Engineer: A tyrosine on one of the target's strands meets both a strand and a helix of this 67-residue minibinder. The target is a DUF3293 domain-containing protein.

Target sequence: MNHPTADLVQAFSETHYTVHREPPFTLRIGQPCTELMPLMAQHGSACAAFITAWNPWSQTLSAAENQARQHTLKTQLRQRGLPFVYGLGQHPSNGWPGEASVLVLGLDRQAAMALAKAHEQHAFVWAGGDGVAELVWPEWAKLLRPDGGRFVRQF

Starting binder: MIITATTKNYDYIITPKYEPSPKYGNILYWKVEYKDKKGKKFTGMSIDDDDIETWLSENYTPEQIKV

Structure prediction before any mutation:
Amino acid sequence: MNHPTADLVQAFSETHYTVHREPPFTLRIGQPCTELMPLMAQHGSACAAFITAWNPWSQTLSAAENQARQHTLKTQLRQRGLPFVYGLGQHPSNGWPGEASVLVLGLDRQAAMALAKAHEQHAFVWAGGDGVAELVWPEWAKLLRPDGGRFVRQF
Amino acid sequence: MIITATTKNYDYIITPKYEPSPKYGNILYWKVEYKDKKGKKFTGMSIDDDDIETWLSENYTPEQIKV
């Protein structure tokens, strides 16, 4: 299992995480999102996670495999009673095709880490009460800071 | 049936797809492709068939949709 490279971290940080509730809005890592907090409040939620099951470990799969993986993710979310809004994660310039995604309302950070890890994802996007999108790496989350420094996770 | 939608920001083409899945049988979903007014294309979004009517009603007025 490879650790994330600086290039991979940069690509995920540069990605546009678009939530398709018209008018659509985009999460950008490290930036507040004025549209996100009203959406969370509408659902009675204090957090949200932007997550996909497509292309595990950033390895391209067929359309059929990616759709089956995403279907499994959505089934799990419905079984947990978690509402979600459809979205798309796409890097603006590196040629990587967009990945079907969901913004999950009320999925706390620890639960989102477990779900992303179960679906073999390098990272997902999470936002809490301040509406600032954070890039989370489930395998290395307790070892990284926004600037790449080390930190200790607190309970 | 192909659904199109036109909003202030994007033109959408929404196409039904039927995909076999070894784990779950056949999966019916809607592939969503869209384009901004400068012609930049976005692909990769999909909506489950069970959700499509709700998603359309949450995102478009009837006047914005063409079937």
């Amino acid at each position: 299992m490879n650790h994330p490279t600086a290039d991979l971290v940069q690509a995920f940080s540069e990605t546009h995480y678009t939530v398709h509730r018209e008018p659509p809005f985009t999460l950008r890592i490290g930036q507040p999102c004025t549209e996100l907090m009203p959406l969370m409040a509408q659902h009675g939620s204090a957090c949200a996670a932007f997550i996909t099951a497509w292309n595990p470990w950033s390895q391209t799969l067929s359309a059929a495999e990616n759709q089956a993986r995403q279907h499994t993710l959505k089934t799990q979310l419905r079984q947990r009673g978690l509402p979600f809004v459809y979205g798309l994660g796409q890097h603006p310039s590196n040629g990587w095709p967009g990945e079907a995604s969901v913004l999950v309302l009320g999925l706390d950070r620890q639960a989102a880490m477990a779900l992303a890890k179960a679906h073999e994802q390098h990272a997902f996007v999470w936002a809490g009460g301040d509406g600032v999108a954070e890039l989370v790496w489930p395998e290395w989350a307790k070892l990284l800071r926004p600037d790449g420094g080390r930190f200790v996770r607190q309970f | 049936m192909i659904i199109t939608a036109t909003t202030k920001n994007y033109d959408y083409i929404i196409t039904p797809k039927y995909e076999p899945s070894p784990k779950y049988g056949n999966i019916l979903y809607w592939k969503v492709e869209y384009k901004d007014k400068k012609g930049k294309k976005f692909t990769g979004m999909s909506i489950d068939d069970d959700d499509i009517e709700t998603w359309l009603s949450e995102n478009y007025t009837p006047e914005q949709i063409k079937v």

Analyst: That tyrosine is Y86, and the site also includes the target's H20, E22, K74 and R78. All structures and binding effects here are inferred by computation, not observed. Each mutant is compared with the reference, the best design so far.

Engineer: Binder T43, on the fourth strand, only grazes target L88, Q90 and G98. How would T43D change engagement?

Analyst: It strengthens predicted engagement, and the mutant becomes the reference. D43 rests against target Q90 and hydrogen-bonds to it, although binder I27 leaves target A68. The carboxylate probably makes a good partner for the glutamine's amide.

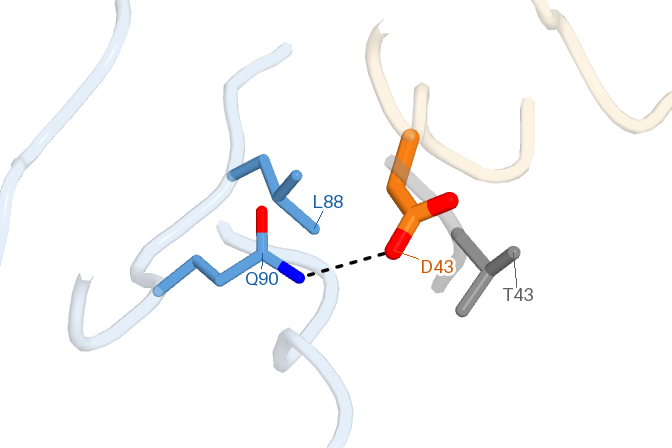
T43D beside target L88 and Q90, with the old side chain gray, the new one orange and target residues blue. Here and below, any dashes link polar atoms that lie close in one sampled model; the text goes by what most predictions agree on, which may be fewer bonds.

Engineer: Binder Y24, on the third strand, lies against target E65 and A68. Is Y24M predicted to improve on the reference?

Analyst: No, it is a step backward. Methionine reaches target A68 and H71, but binder I27 loses target A64 and Q67, and binder D48 loses its hydrogen bond to H71. A flexible chain may seat this strand less well than a ring.

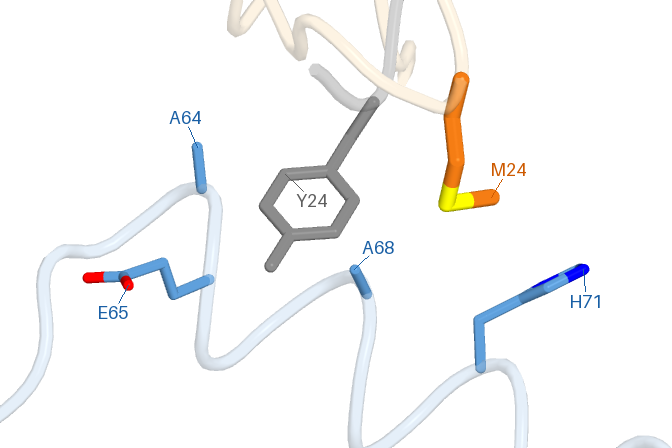
Y24M with target A64, E65, A68 and H71.

Engineer: Binder N59, in the helix, touches target E22 and hydrogen-bonds to its backbone. What does N59H do to complex formation?

Analyst: Complex formation is predicted to be strongly disfavored. Histidine merely brushes target H20, and binder Y12 also stops packing against E22. The ring probably cannot reproduce the amide's hydrogen-bond geometry.

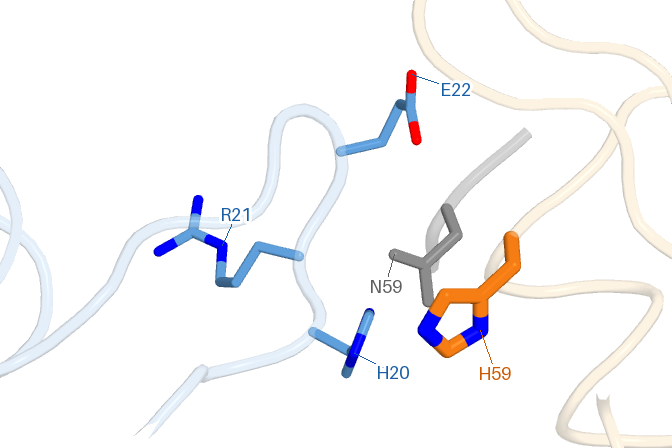
N59H with target H20, R21 and E22.

Engineer: Binder D48, on the fourth strand, has a salt bridge to target K74, a hydrogen bond to H71 and a backbone hydrogen bond to Y86. Would binding suffer with D48E?

Analyst: No, it is expected to hold steady, so the reference keeps D48. Glutamate preserves those interactions and adds packing against H71 and K74, suggesting there is room for a longer acid.

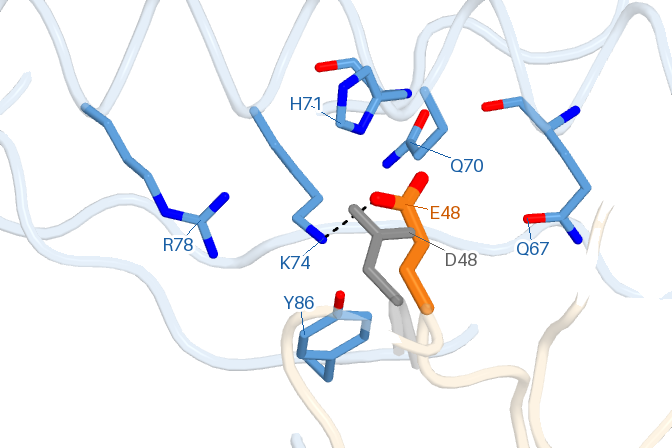
D48E with target H71, K74, R78 and Y86.

Engineer: Binder G44, on the same strand, has only faint contact with target L88. Does G44N impair binding?

Analyst: Yes, modelled binding is impaired. Asparagine does no more with L88, while binder Y29, D43 and M45 lose interactions with target Q67, Q90 and G87, respectively. The added bulk may shift the strand, despite a new salt bridge from binder D51 to target K74.

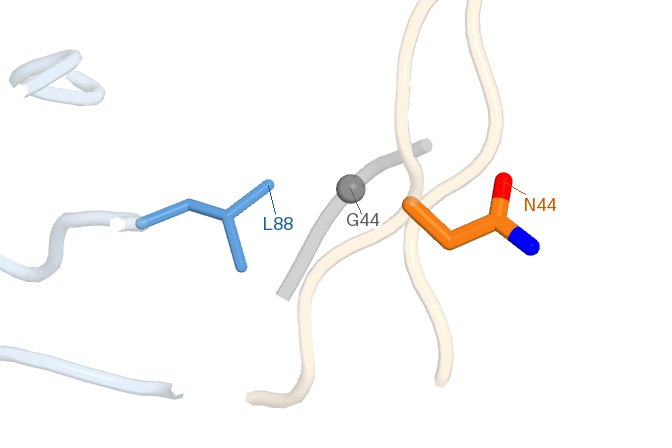
G44N beside target L88.

Engineer: Binder Y12, on the second strand, leans on target E22 and hydrogen-bonds to it. Would binding get stronger with Y12W?

Analyst: No, it is predicted to weaken greatly. The mutant cannot be placed reliably on the target, so its contacts are unknown. Tryptophan is larger and lacks the hydroxyl, and either difference could matter.

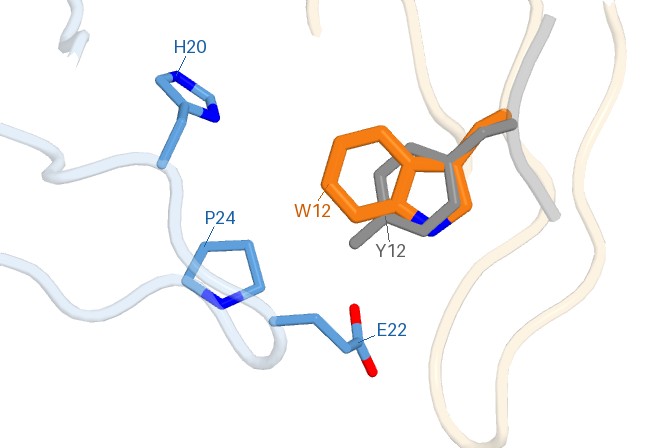
Y12W with target H20, E22 and P24.

Engineer: Binder S21, also on the second strand, just reaches target A64. How would S21Q change engagement?

Analyst: It weakens computed engagement. Glutamine finds no lasting partner, binder Y24 loses target E65 and A68, and binder I27 loses target A64. The longer side chain may unsettle its neighbors.

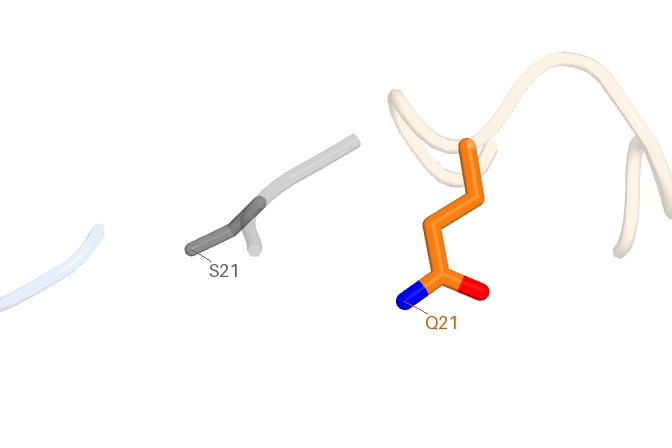
S21Q, with the old binder laid onto the new pose and no target residue near enough to draw.

Engineer: Binder M45, on the fourth strand, sits against target H20, Y86, G87 and L88. Is M45L a predicted improvement?

Analyst: No, it is roughly equal and is not kept. Leucine retains only H20 and Y86, which suggests that these rings are the partners that matter here.

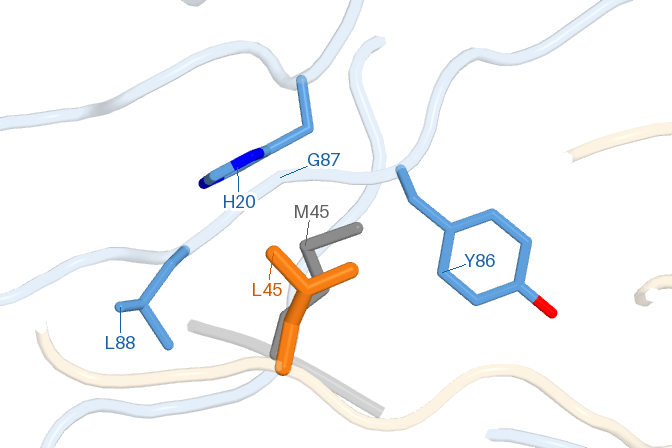
M45L with target H20, Y86, G87 and L88.

Engineer: Binder D48 engages target H71, K74 and Y86. What is the prediction for complex formation with D48G?

Analyst: It is heavily disfavored, and no dependable bound arrangement emerges. Glycine removes the side chain and may also loosen the backbone that bonds to Y86.

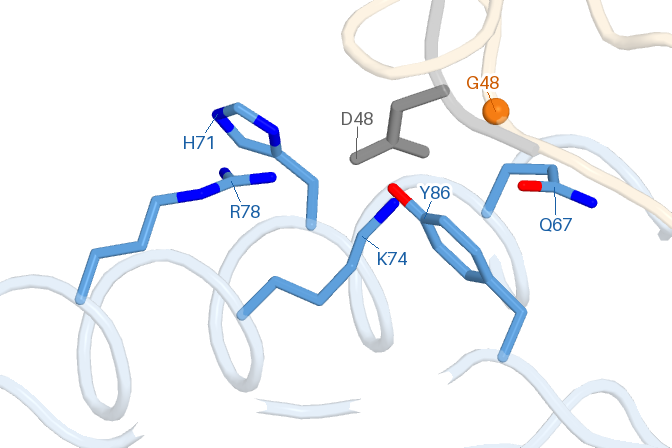
D48G with target H71, K74, R78 and Y86.

Engineer: Back at binder G44, which skims target L88, would binding suffer with G44A?

Analyst: No, predicted binding holds steady, and glycine stays. Alanine also skims L88. As with asparagine, binder D51 gains a salt bridge to target K74 and binder D43 loses its hydrogen bond to target Q90, so that loss alone cannot explain asparagine's result. A methyl group may simply fit more easily.

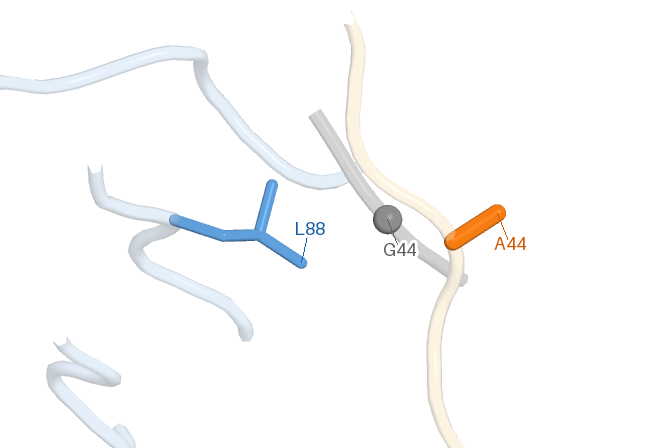
G44A beside target L88.

Engineer: Binder Y24 covers target E65 and A68. Would binding get stronger with Y24T?

Analyst: No, it is expected to weaken instead. Threonine makes no persistent contact, and binder I27 loses target Q67. Together with Y24M, this suggests that the broad ring helps position the strand against the target's helix.

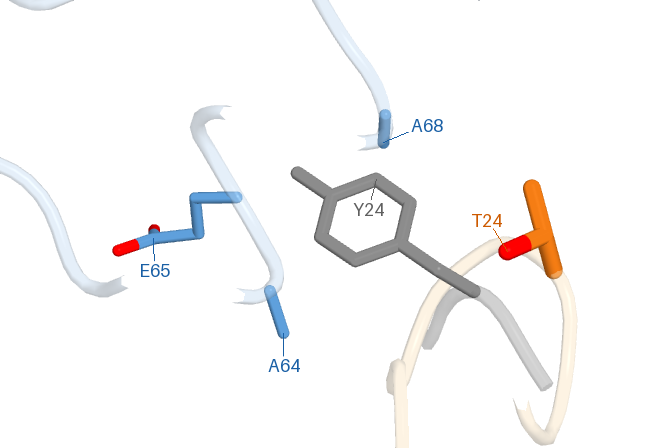
Y24T with target A64, E65 and A68.

Engineer: Binder D51, in the helix, forms a salt bridge with target R78, and both touches and hydrogen-bonds to Y86. Would D51M make binding stronger?

Analyst: No, modelled binding weakens. Methionine keeps only the packing against Y86. Binder D48 picks up the bonds to R78 and Y86 but releases target H71, which apparently does not make up for the missing carboxylate.

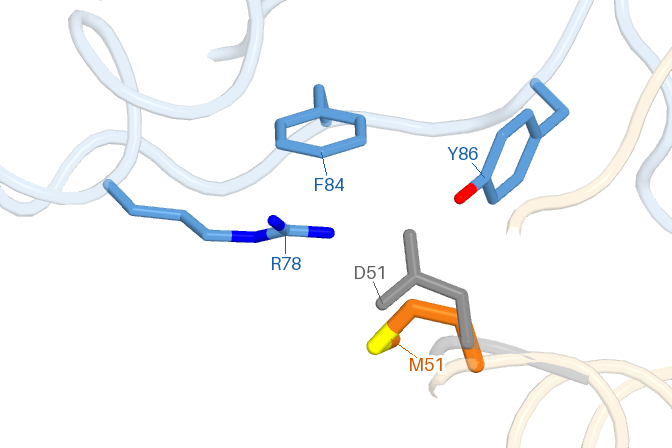
D51M with target R78, F84 and Y86.

Engineer: Given binder D48's bonds to target H71, K74 and Y86, how would D48Y change engagement?

Analyst: Predicted engagement is about unchanged, so D48 remains. Tyrosine hydrogen-bonds to target Q67 and H71 and lies along Q70, H71, K74 and Y86, while binder D50 and D51 take over pairing with K74. The backbone bond to Y86 survives, as with glutamate, and may matter more than charge at this position.

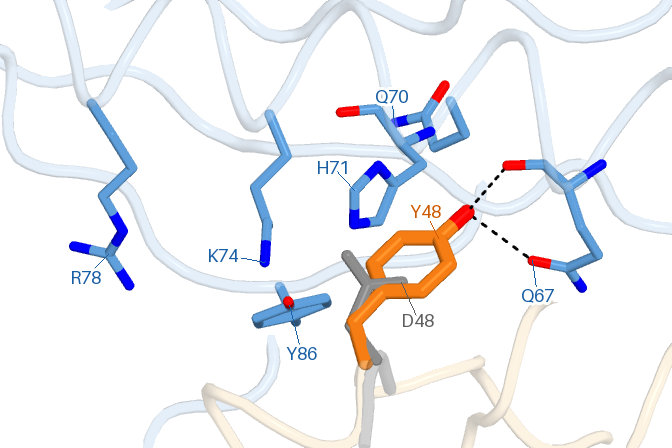
D48Y with target Q67, Q70, H71, K74 and Y86.

Engineer: Binder S46, on the fourth strand, hydrogen-bonds to target Q67. Is S46L predicted to improve on the reference?

Analyst: Yes, and T43D/S46L becomes the reference. Leucine settles against target W54 and A100, and binder M45 gains target T18. Covering nonpolar surface probably outweighs losing serine's hydrogen bond and the one from binder D48 to target H71.

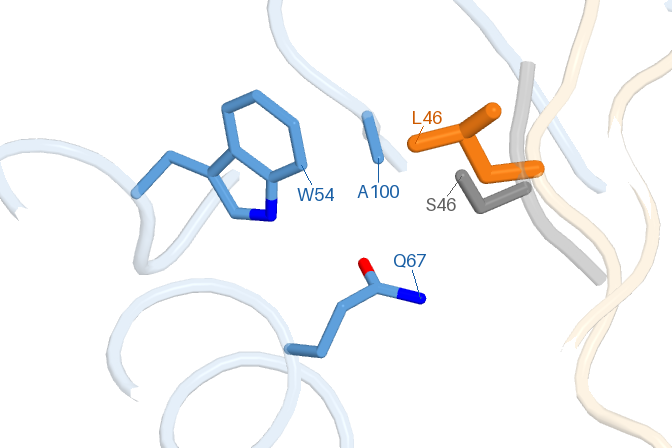
S46L with target W54, Q67 and A100.

Engineer: Binder M45 now contacts target T18, H20, Y86, G87 and L88. What does M45R do to complex formation?

Analyst: It is predicted to be strongly disfavored. Arginine keeps T18, H20 and G87 but loses L88 and Y86, and binder W55 comes off Y86 too. A charged group probably fits poorly in this packed patch.

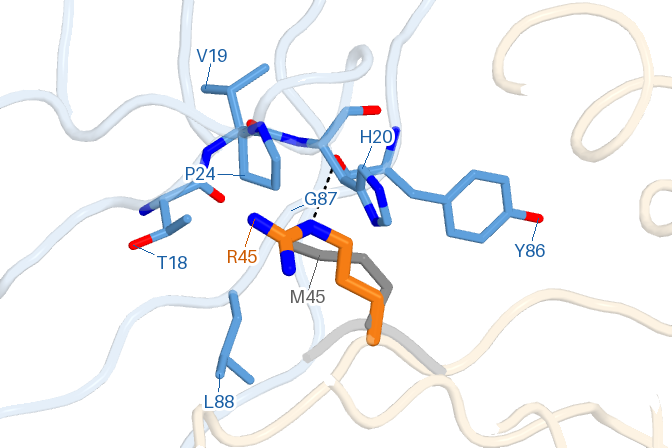
M45R with target T18, H20, Y86, G87 and L88.

Engineer: Starting from those same contacts of binder M45, would binding suffer with M45P?

Analyst: No, predicted binding actually improves, and the mutation joins the reference. Proline touches target H20 and Y86, and binder Y34 meets H20 as binder Y12 and W55 leave it. Leucine reaches the same rings without a gain, so proline's own contacts do not explain this. It may hold the backbone in a suitable shape.

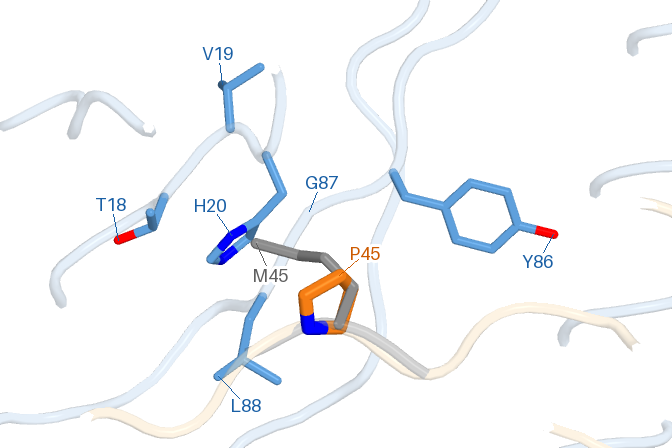
M45P with target T18, H20, Y86, G87 and L88.

Engineer: Binder L46 rests on target W54 and A100. Does L46F impair binding?

Analyst: No, computed binding is left intact, and the reference keeps leucine. Phenylalanine holds both partners and adds target L88, while binder E19 gains target A64. Leucine may already cover the useful surface.

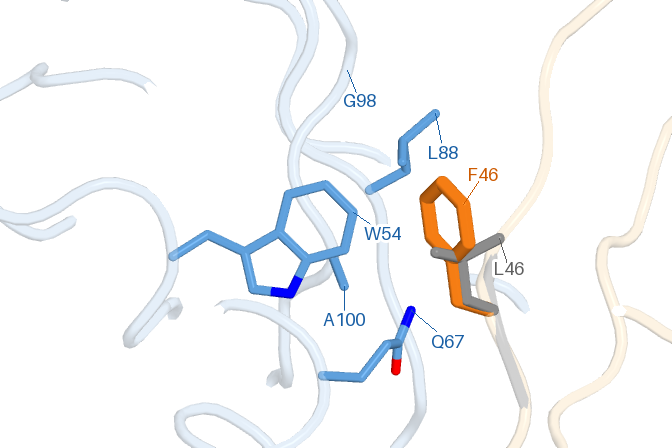
L46F with target W54, L88 and A100.

Engineer: Which design comes out best overall?

Analyst: T43D/M45P/S46L, which is predicted to bind far better than the start and has a confidently modelled interface.

Final binder: MIITATTKNYDYIITPKYEPSPKYGNILYWKVEYKDKKGKKFDGPLIDDDDIETWLSENYTPEQIKV

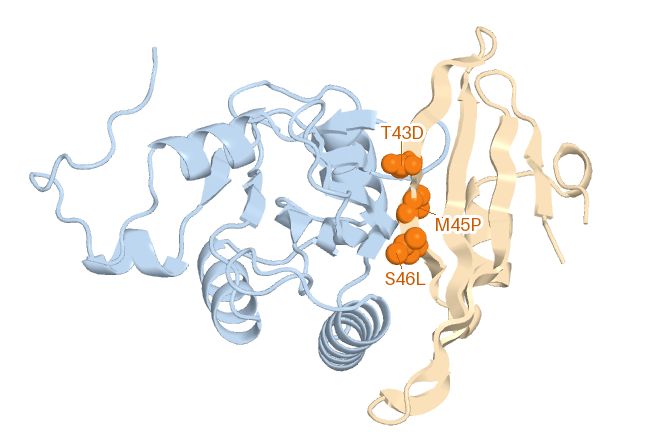
The whole final complex, with the target pale blue, the binder pale orange and the side chains of T43D/M45P/S46L as orange spheres.

Engineer: What does this target want from a binder?

Analyst: Along the binder's fourth strand, the predictions favor aspartate at 43 facing target Q90, proline at 45 against target H20 and Y86, and leucine or phenylalanine at 46 over target W54 and A100. Binder position 44 does best small, and 48 accepts aspartate, glutamate or tyrosine, each keeping the backbone bond to Y86.

Around that strand, they favor retaining binder D51 for target R78 and Y86, binder Y12 and N59 for target E22, and binder Y24 against the target's helix, with a small S21 nearby on the binder. Extra contacts alone do not ensure a predicted gain. The binder substitutions most worth avoiding, by these predictions, are arginine at 45, glycine at 48, tryptophan at 12 and histidine at 59.